The starting design is a 122-residue nanobody that sets all three CDR loops against a DUF669 domain-containing protein from Parcubacteria group bacterium ADurb.Bin216.

Target sequence: MSFLNQNFDDVFEPKSVKEGEYQLRVLDAQTKTSAKTGGEYISAKLEIIGEPEAKDINHVMMLPTQNDDLKKKNSRLSAIANFLKACGLDPASTGNIQELIGCTCWAILIEETDPEYGMQNRIRKFVVGR

Starting nanobody: QVQLQESGGGLVQPGGSLRLSCSASGSIFMIIETGWYRQALGKQRELVANIDLDDSTIYIDSVKGRFTISRDNAKNMVYLQMNSLKPEDTAVYFCNAEIILGRGSFGEGNYWGQGTQVTVSS

Here is the predicted structure of the unmutated complex.
């Protein structure tokens, strides 16, 4: 009997999934400020629907900074807009980033090797309905 | 925990070159921003170069065209190639990074290396 009155025999190690298209649910989303530069970024945590043994996914997107040229600013805004649209939100009328929490979206996932953390998934792109 | 280790500092003649390296180890999911600060004797620490996760770079004016920041995400390494070194580049150089922690963590942190001395003697 464990000191927590729990059975540890069925504990599994979370794993990555093979590259492909998956449905995700947003578990958390925040705007954060870099202590290094003062730049803002969106930090989101997503789960893979239908994959209970899969690791959650962190996704980070930089907001535009005053140092960005027009092309970089557009690229960063476009990435954020695509995430919102994939979650069924209108970028023009979304009031705050927390509106993403609980939304579902489709995305193309890849696997990456981390020297310390092992295999993990990263979002390559969101699937936006057109 | 996350640790940053610098290497590559040393003594060099004016006009010479050095390559600084910073190795990040520990529970790391993603390095959001990373780069180099320097502190000369009797002066405040100043940003030298920064690179973000989109490969956007920032340099202070005094090093533009001479210094190049780069990174290798697979190895969690960041580099500062310093060419055409001048006596005024003499300083302790610090690696700094904003990092999202991996496995078992839900936060980010800002981390500093211990510093490496660069001395450019005339």
């Amino acid at each position: 009997m464990s000191f927590l009155n729990q059975n540890f025999d069925d504990v599994f190690e979370p794993k990555s999934v093979k590259e492909g298209e998956y449905q995700l649910r947003v578990l958390d989303a925040q705007t954060k400020t870099s202590a290094k530069t003062g730049g803002e970024y969106i930090s989101a945590k997503l789960e893979i629907i239908g994959e209970p043994e899969a690791k959650d996914i962190n996704h980070v997107m930089m907001l535009p900074t005053q140092n960005d040229d027009l092309k970089k600013k557009n690229s960063r805004l476009s990435a954020i807009a695509n995430f919102l649209k994939a979650c069924g939100l209108d970028p023009a009328s979304t009031g705050n980033i927390q509106e993403l929490i609980g939304c579902t979206c489709w995305a193309i996932l890849i696997e990456e090797t981390d020297p310390e953390y092992g295999m993990q998934n990263r979002i390559r792109k969101f699937v936006v309905g057109r | 925990q996350v640790q940053l280790q610098e290497s590559g500092g040393g003594l060099v003649q004016p006009g010479g070159s050095l390559r600084l390296s910073c190795s990040a180890s520990g529970s790391i999911f993603m390095i959001i921003e990373t780069g180099w600060y320097r502190q000369a004797l009797g002066k405040q620490r100043e940003l030298v170069a920064n690179i973000d996760l989109d490969d956007s770079t920032i340099y202070i004016d005094s090093v533009k065209g001479r210094f190049t920041i780069s990174r290798d995400n697979a190895k969690n390494m960041v580099y500062l190639q310093m060419n055409s070194l001048k006596p005024e580049d003499t300083a302790v150089y610090f690696c700094n990074a904003e990092i999202i922690l991996g496995r078992g963590s839900f936060g980010e942190g800002n981390y500093w290396g211990q510093g490496t001395q660069v001395t450019v003697s005339s």

Numbering is sequential along each chain, with no antibody scheme. CDR1 lies across the target's strands at Tyr41, Asn58 and Val60, CDR2 reaches its helical Arg76, and CDR3 meets its Lys32, Tyr41 and Lys45. All structures and outcomes are computed predictions, so experiments might show otherwise. Each candidate mutates the baseline, the best binder so far.

## Position 98

Q: Is p.Glu98Leu a gain-of-affinity mutation?

A: Yes, predicted affinity improves greatly. In CDR3, Glu98 touches target Ser34 and hydrogen-bonds to Tyr41 and the Ala35 backbone. Leucine gives these up and rests against Tyr41, which may spare the cost of partly burying a charge. Leu98 joins the baseline.

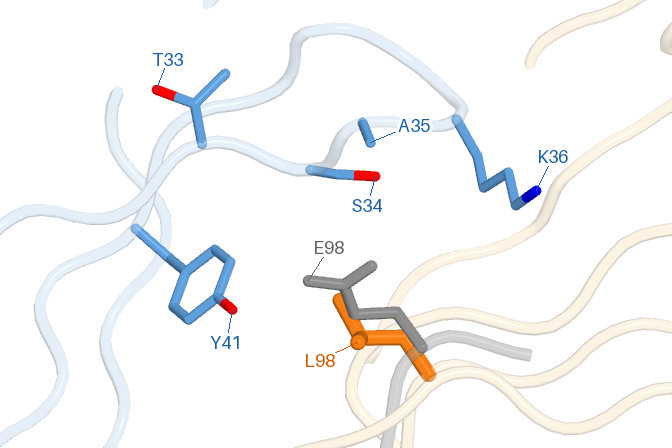
Position 98 under p.Glu98Leu, with the old side chain gray, the new one orange, and target residues including Ser34, Ala35 and Tyr41 blue. Each close-up shows one of several predicted models, with close polar atoms joined by dashes; the text follows the consensus of the predictions, so the two can differ.

## Positions 96 and 98

Q: Does combining p.Asn96Glu and p.Leu98Phe damage the interface?

A: Yes, predicted binding suffers. Binder Asn96 only grazes target Lys36, whereas glutamate forms a salt bridge with it. Phenylalanine reaches target Ser34 as well as Tyr41, but some contacts elsewhere disappear. Neither mutation can be blamed alone, and both are dropped.

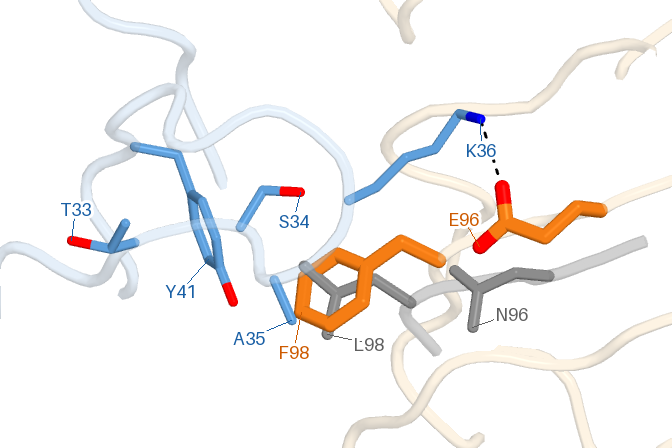
The p.Asn96Glu and p.Leu98Phe pair beside target Ser34, Lys36 and Tyr41.

## Position 27

Q: Up, down or flat: how does p.Ser27Phe affect binding?

A: Down, as modelled. In CDR1, Ser27 scarcely reaches target Glu116 and Tyr117. The new ring leans on Tyr117, but binder Phe106 loses contact with target Asp28, Ala44 and Lys45, perhaps outweighing that gain. Serine stays.

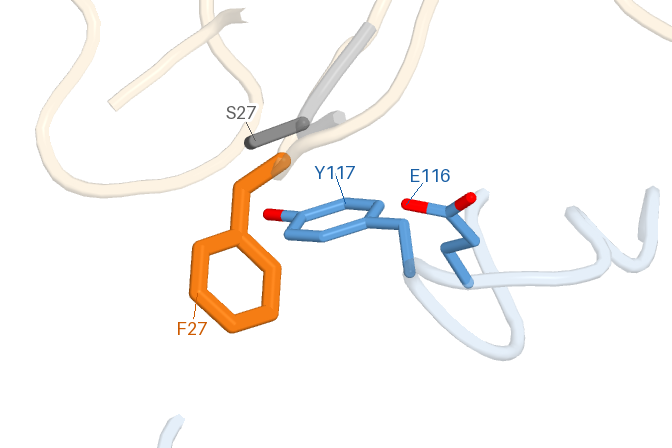
A view of p.Ser27Phe with target Glu116 and Tyr117.

## Position 27 again

Q: What is the verdict on p.Ser27Arg: tighter, looser or the same?

A: Looser, by prediction. Although serine sits near target Glu116, arginine finds no lasting partner there or elsewhere. A long, charged side chain may bring costs without a return at this edge. The baseline stands.

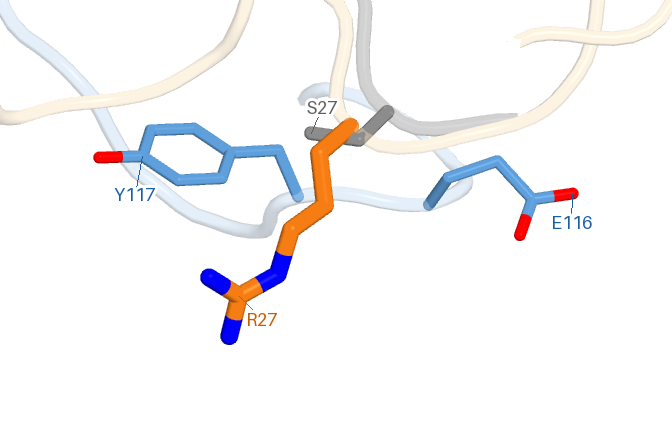
Target Glu116 and Tyr117 beside p.Ser27Arg.

## Positions 106 and 108

Q: Does pairing p.Phe106Asn with p.Glu108Leu strengthen, weaken or preserve binding?

A: It greatly weakens predicted binding, and the candidate cannot be placed reliably. In the baseline's CDR3, Phe106 covers a target patch including Ser43, Ala44 and Lys45, while Glu108 pairs with target Lys32 and hydrogen-bonds to Tyr41. Losing the ring, the charge or both could be responsible. Neither mutation is kept.

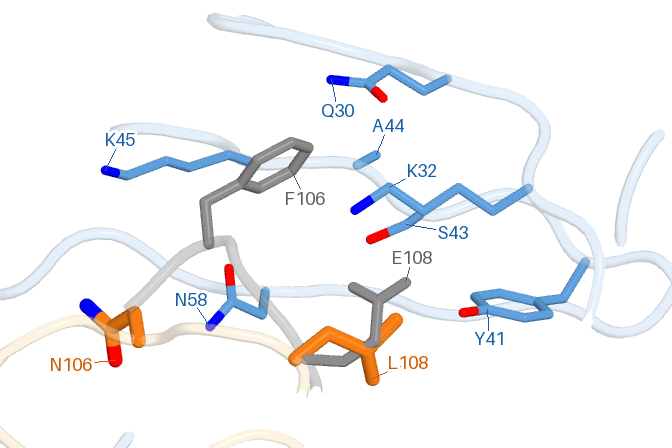
The p.Phe106Asn and p.Glu108Leu candidate laid onto the earlier pose, near target Lys32, Tyr41 and Lys45.

## Position 32

Q: Does p.Ile32Val give the target a stronger partner than the baseline?

A: No, a weaker one is predicted. In CDR1, Ile32 spans target Tyr41 and Val60. Valine, a carbon smaller, reaches only Tyr41 and probably leaves this hydrophobic space underfilled. Isoleucine stays.

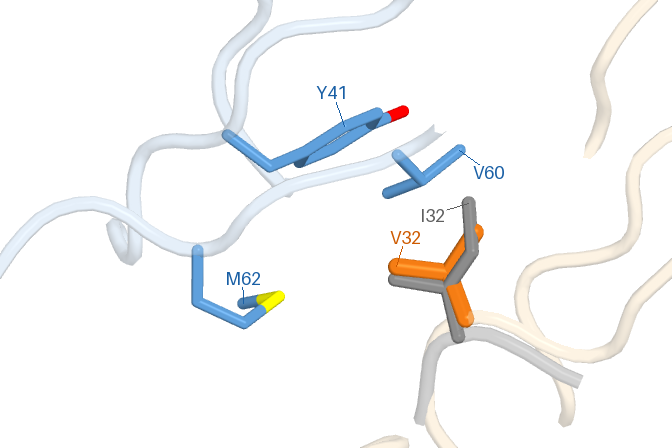
A close-up of p.Ile32Val with target Tyr41, Val60 and Met62.

## Positions 56 and 98

Q: Do p.Ser56Ala and p.Leu98Glu together raise affinity?

A: No, they reduce computed affinity. In CDR2, Ser56 grazes target Asp68 and Arg76, and alanine only Arg76. Binder Glu98 regains its hydrogen bonds to target Ala35 and Tyr41, yet the first candidate suggests that this reversal is the likely cause. Both are dropped.

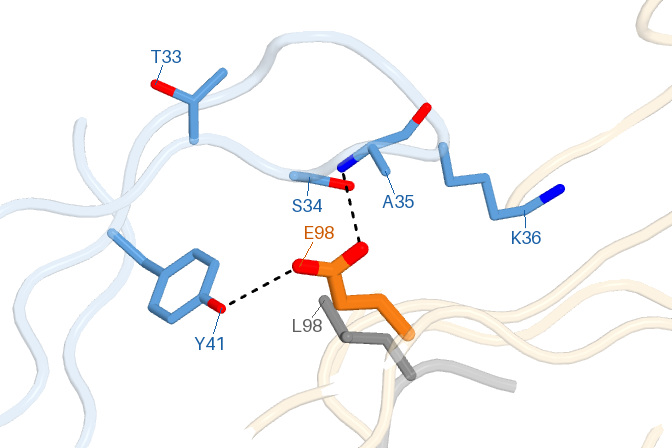
The p.Leu98Glu mutation near target Ser34, Ala35 and Tyr41.

## Position 33

Q: Does p.Glu33Asp damage the interface?

A: No, binding is expected to hold. In CDR1, Glu33 hydrogen-bonds to target Ser34 and Thr37. The shorter aspartate keeps Ser34 and exchanges Thr37 for a salt bridge with target Lys36, apparently an even trade. The baseline keeps glutamate.

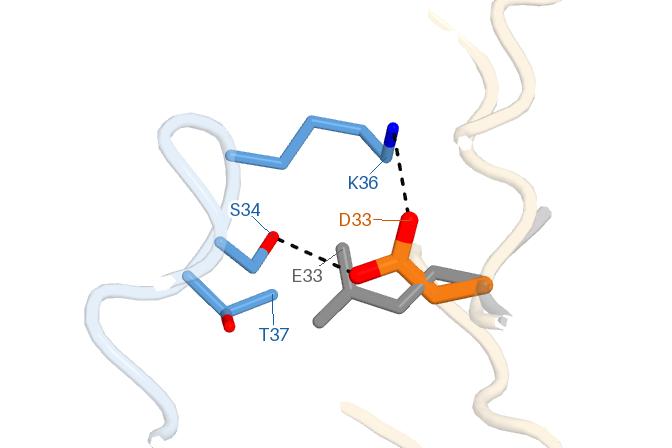
Target Ser34, Lys36 and Thr37 around p.Glu33Asp.

## Position 54

Q: Does p.Asp54Asn send binding up or down, or leave it flat?

A: Sharply down in the prediction, with no dependable bound arrangement. In CDR2, Asp54 forms a salt bridge with target Arg76, and its backbone hydrogen-bonds to target Lys72. Asparagine is similar in size but neutral, suggesting that charge matters beside this basic helix. Aspartate stays.

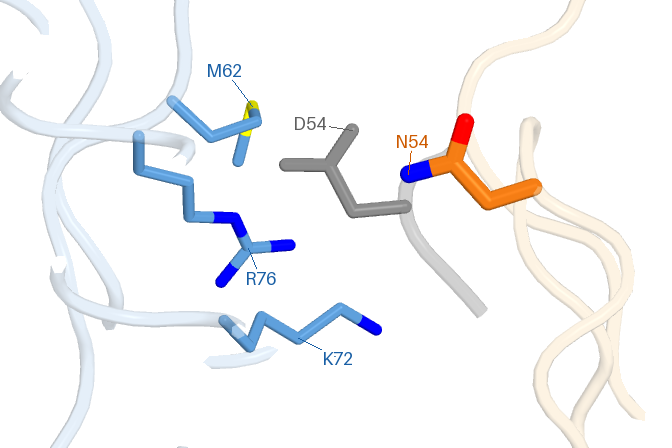
A view of p.Asp54Asn with target Met62, Lys72 and Arg76.

## Position 100

Q: Is binding tighter, looser or the same with p.Ile100Val?

A: About the same, as computed. In CDR3, Ile100 skims target Asn58 and Val60, while valine settles against Asn58. The extra carbon seems to contribute little, and the baseline is unchanged.

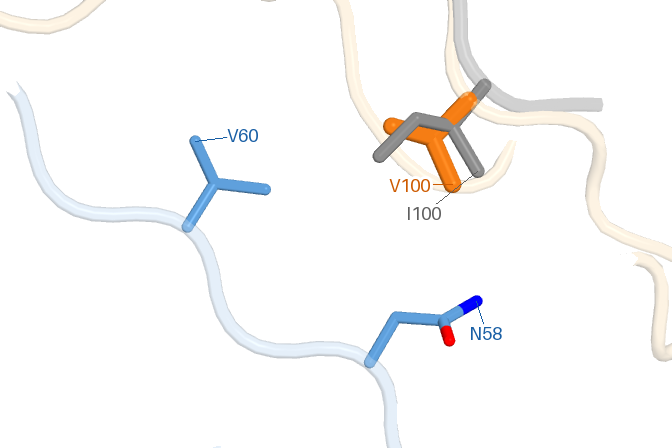
Target Asn58 and Val60 beside p.Ile100Val.

## Position 29

Q: What is the best estimate for p.Phe29Tyr: does it strengthen, weaken or preserve binding?

A: It strengthens binding, by this prediction. In CDR1, Phe29 lies against target Asn58 and Gln120. Tyrosine keeps those contacts, extends to target Tyr117, and adds hydrogen bonds to Arg122 and the Asn58 backbone. Its hydroxyl plausibly suits these polar surroundings while the ring preserves the fit. Tyr29 joins the baseline.

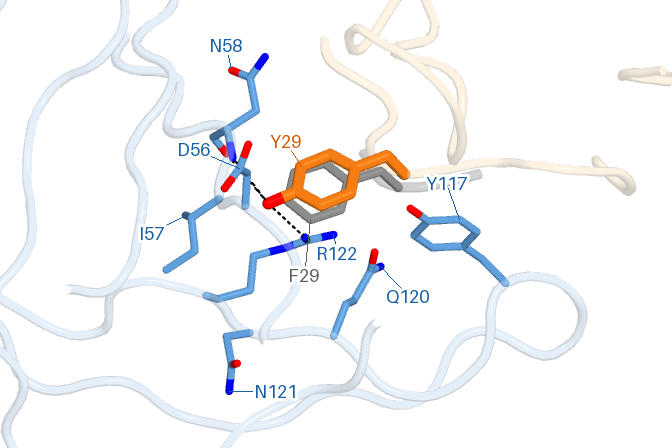
The p.Phe29Tyr mutation among target Asn58, Tyr117, Gln120 and Arg122.

## Position 53

Q: Does p.Leu53Met make a stronger partner for the target?

A: No, a roughly equivalent one is predicted. Both side chains reach from CDR2 to target Val60 and Met62, so this nonpolar patch seems to accept either shape. Leucine stays.

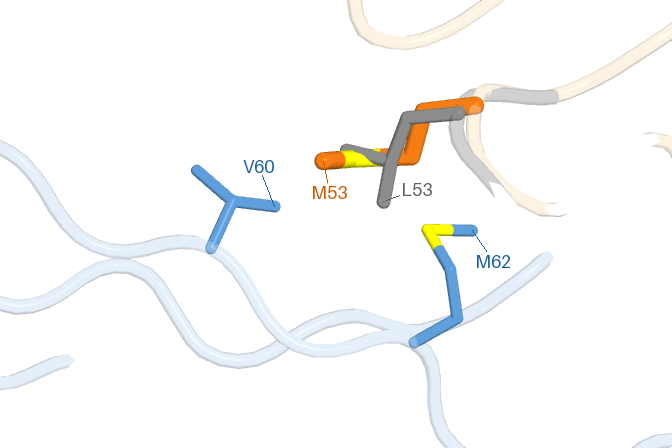
A close-up of p.Leu53Met with target Val60 and Met62.

## Position 54 again

Q: Is p.Asp54Gly a gain-of-affinity mutation?

A: No, it lowers predicted affinity and is dropped. Binder Asp54 now forms salt bridges with target Lys72 and Arg76, and glycine keeps only the backbone hydrogen bond to Lys72. This again points to charge, though the contacts do not explain why asparagine costs more in its earlier baseline.

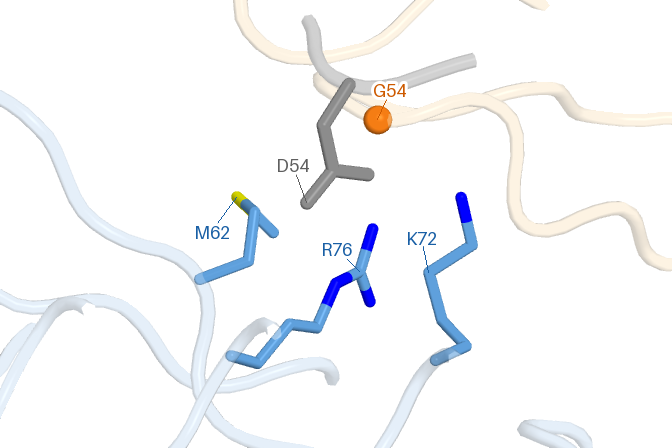
Target Met62, Lys72 and Arg76 around p.Asp54Gly.

## Position 32 again

Q: Does p.Ile32Trp harm the interface?

A: Yes, modelled binding suffers badly, and no trustworthy placement emerges. Tryptophan is probably too bulky for the space that isoleucine fills at target Tyr41 and Val60. Together with valine's result, this suggests a narrow size preference. Isoleucine stays.

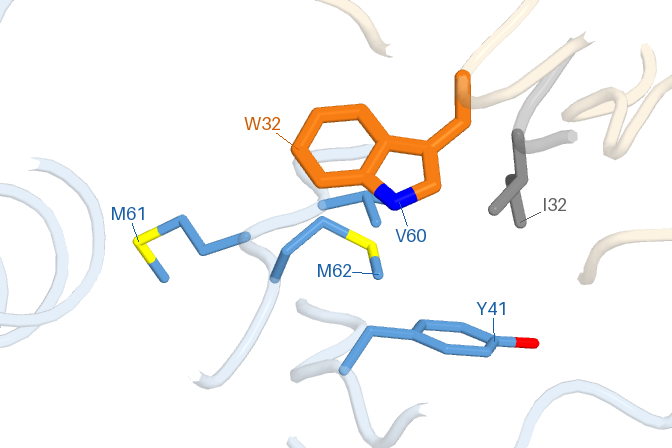
A view of p.Ile32Trp with target Tyr41, Val60 and Met62.

## Positions 30 and 107

Q: Up, down or flat: how do p.Met30Leu and p.Gly107Glu together affect binding?

A: Up, by prediction. In CDR1, Met30 touches target Val60 and Arg122, and leucine keeps only Val60. In CDR3, neither glycine nor glutamate at 107 holds a target contact, though neighbouring Glu108 gains packing against target Tyr41. The contacts do not clearly explain the gain, and neither mutation earns sole credit. Both join the baseline.

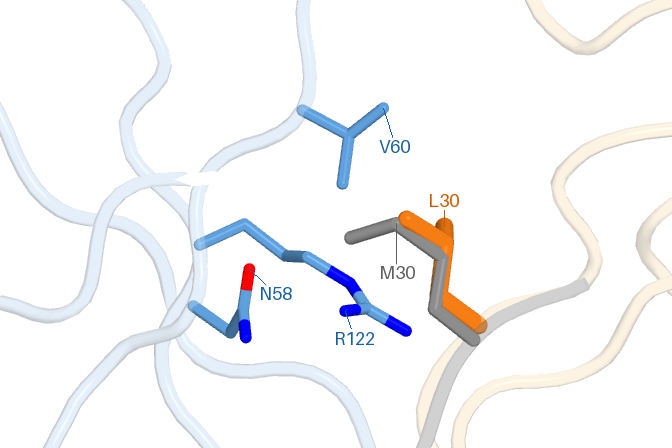
The p.Met30Leu mutation near target Asn58, Val60 and Arg122.

## Position 106

Q: What is the verdict on p.Phe106Gly: tighter, looser or the same?

A: Looser, as modelled. Binder Phe106 now covers target Lys45, Asp56, Ile57 and Asn58, whereas glycine merely brushes Asn58. Lost packing, and perhaps a floppier CDR3, would account for this. Phenylalanine stays.

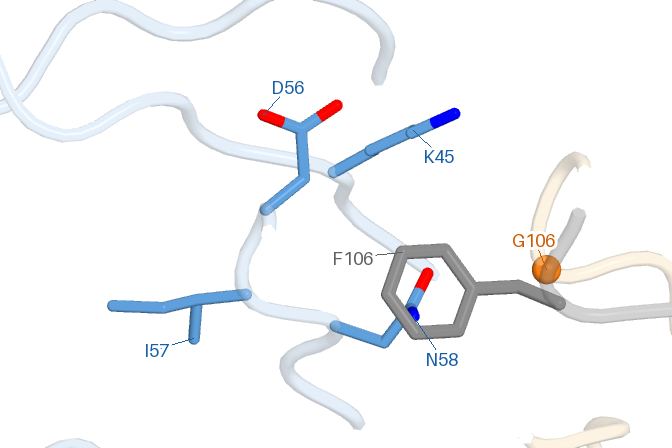
Target Lys45, Asp56, Ile57 and Asn58 around p.Phe106Gly.

## What the predictions favor

The best design carries p.Phe29Tyr, p.Met30Leu, p.Glu98Leu and p.Gly107Glu. It is predicted to bind far better than the start, with a confidently modelled interface.

Final nanobody: QVQLQESGGGLVQPGGSLRLSCSASGSIYLIIETGWYRQALGKQRELVANIDLDDSTIYIDSVKGRFTISRDNAKNMVYLQMNSLKPEDTAVYFCNALIILGRGSFEEGNYWGQGTQVTVSS

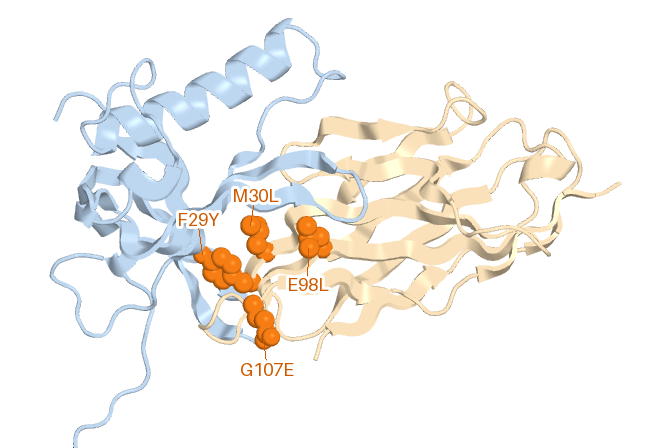
The whole final complex, with the target pale blue, the binder pale orange and the side chains that differ from the start as orange spheres.

The predictions favor medium-sized hydrophobic side chains over target Tyr41, Val60 and Met62: leucine at binder position 98, isoleucine at 32, and leucine or methionine at 53. Binder Leu30 also sits here, though it is supported only together with Glu107.

Around that centre, they favor tyrosine at 29 for packing and hydrogen bonding, and aspartate at 54 facing target Lys72 and Arg76. Either acid serves at 33, and the ring at 106 is worth keeping. Binder Glu108 complements target Lys32, but is never tested alone.

They disfavor removing the charge at 54, shrinking or greatly enlarging 32, returning glutamate to 98, and placing phenylalanine or arginine at 27. An added hydrogen bond or salt bridge does not by itself ensure better predicted binding to this target.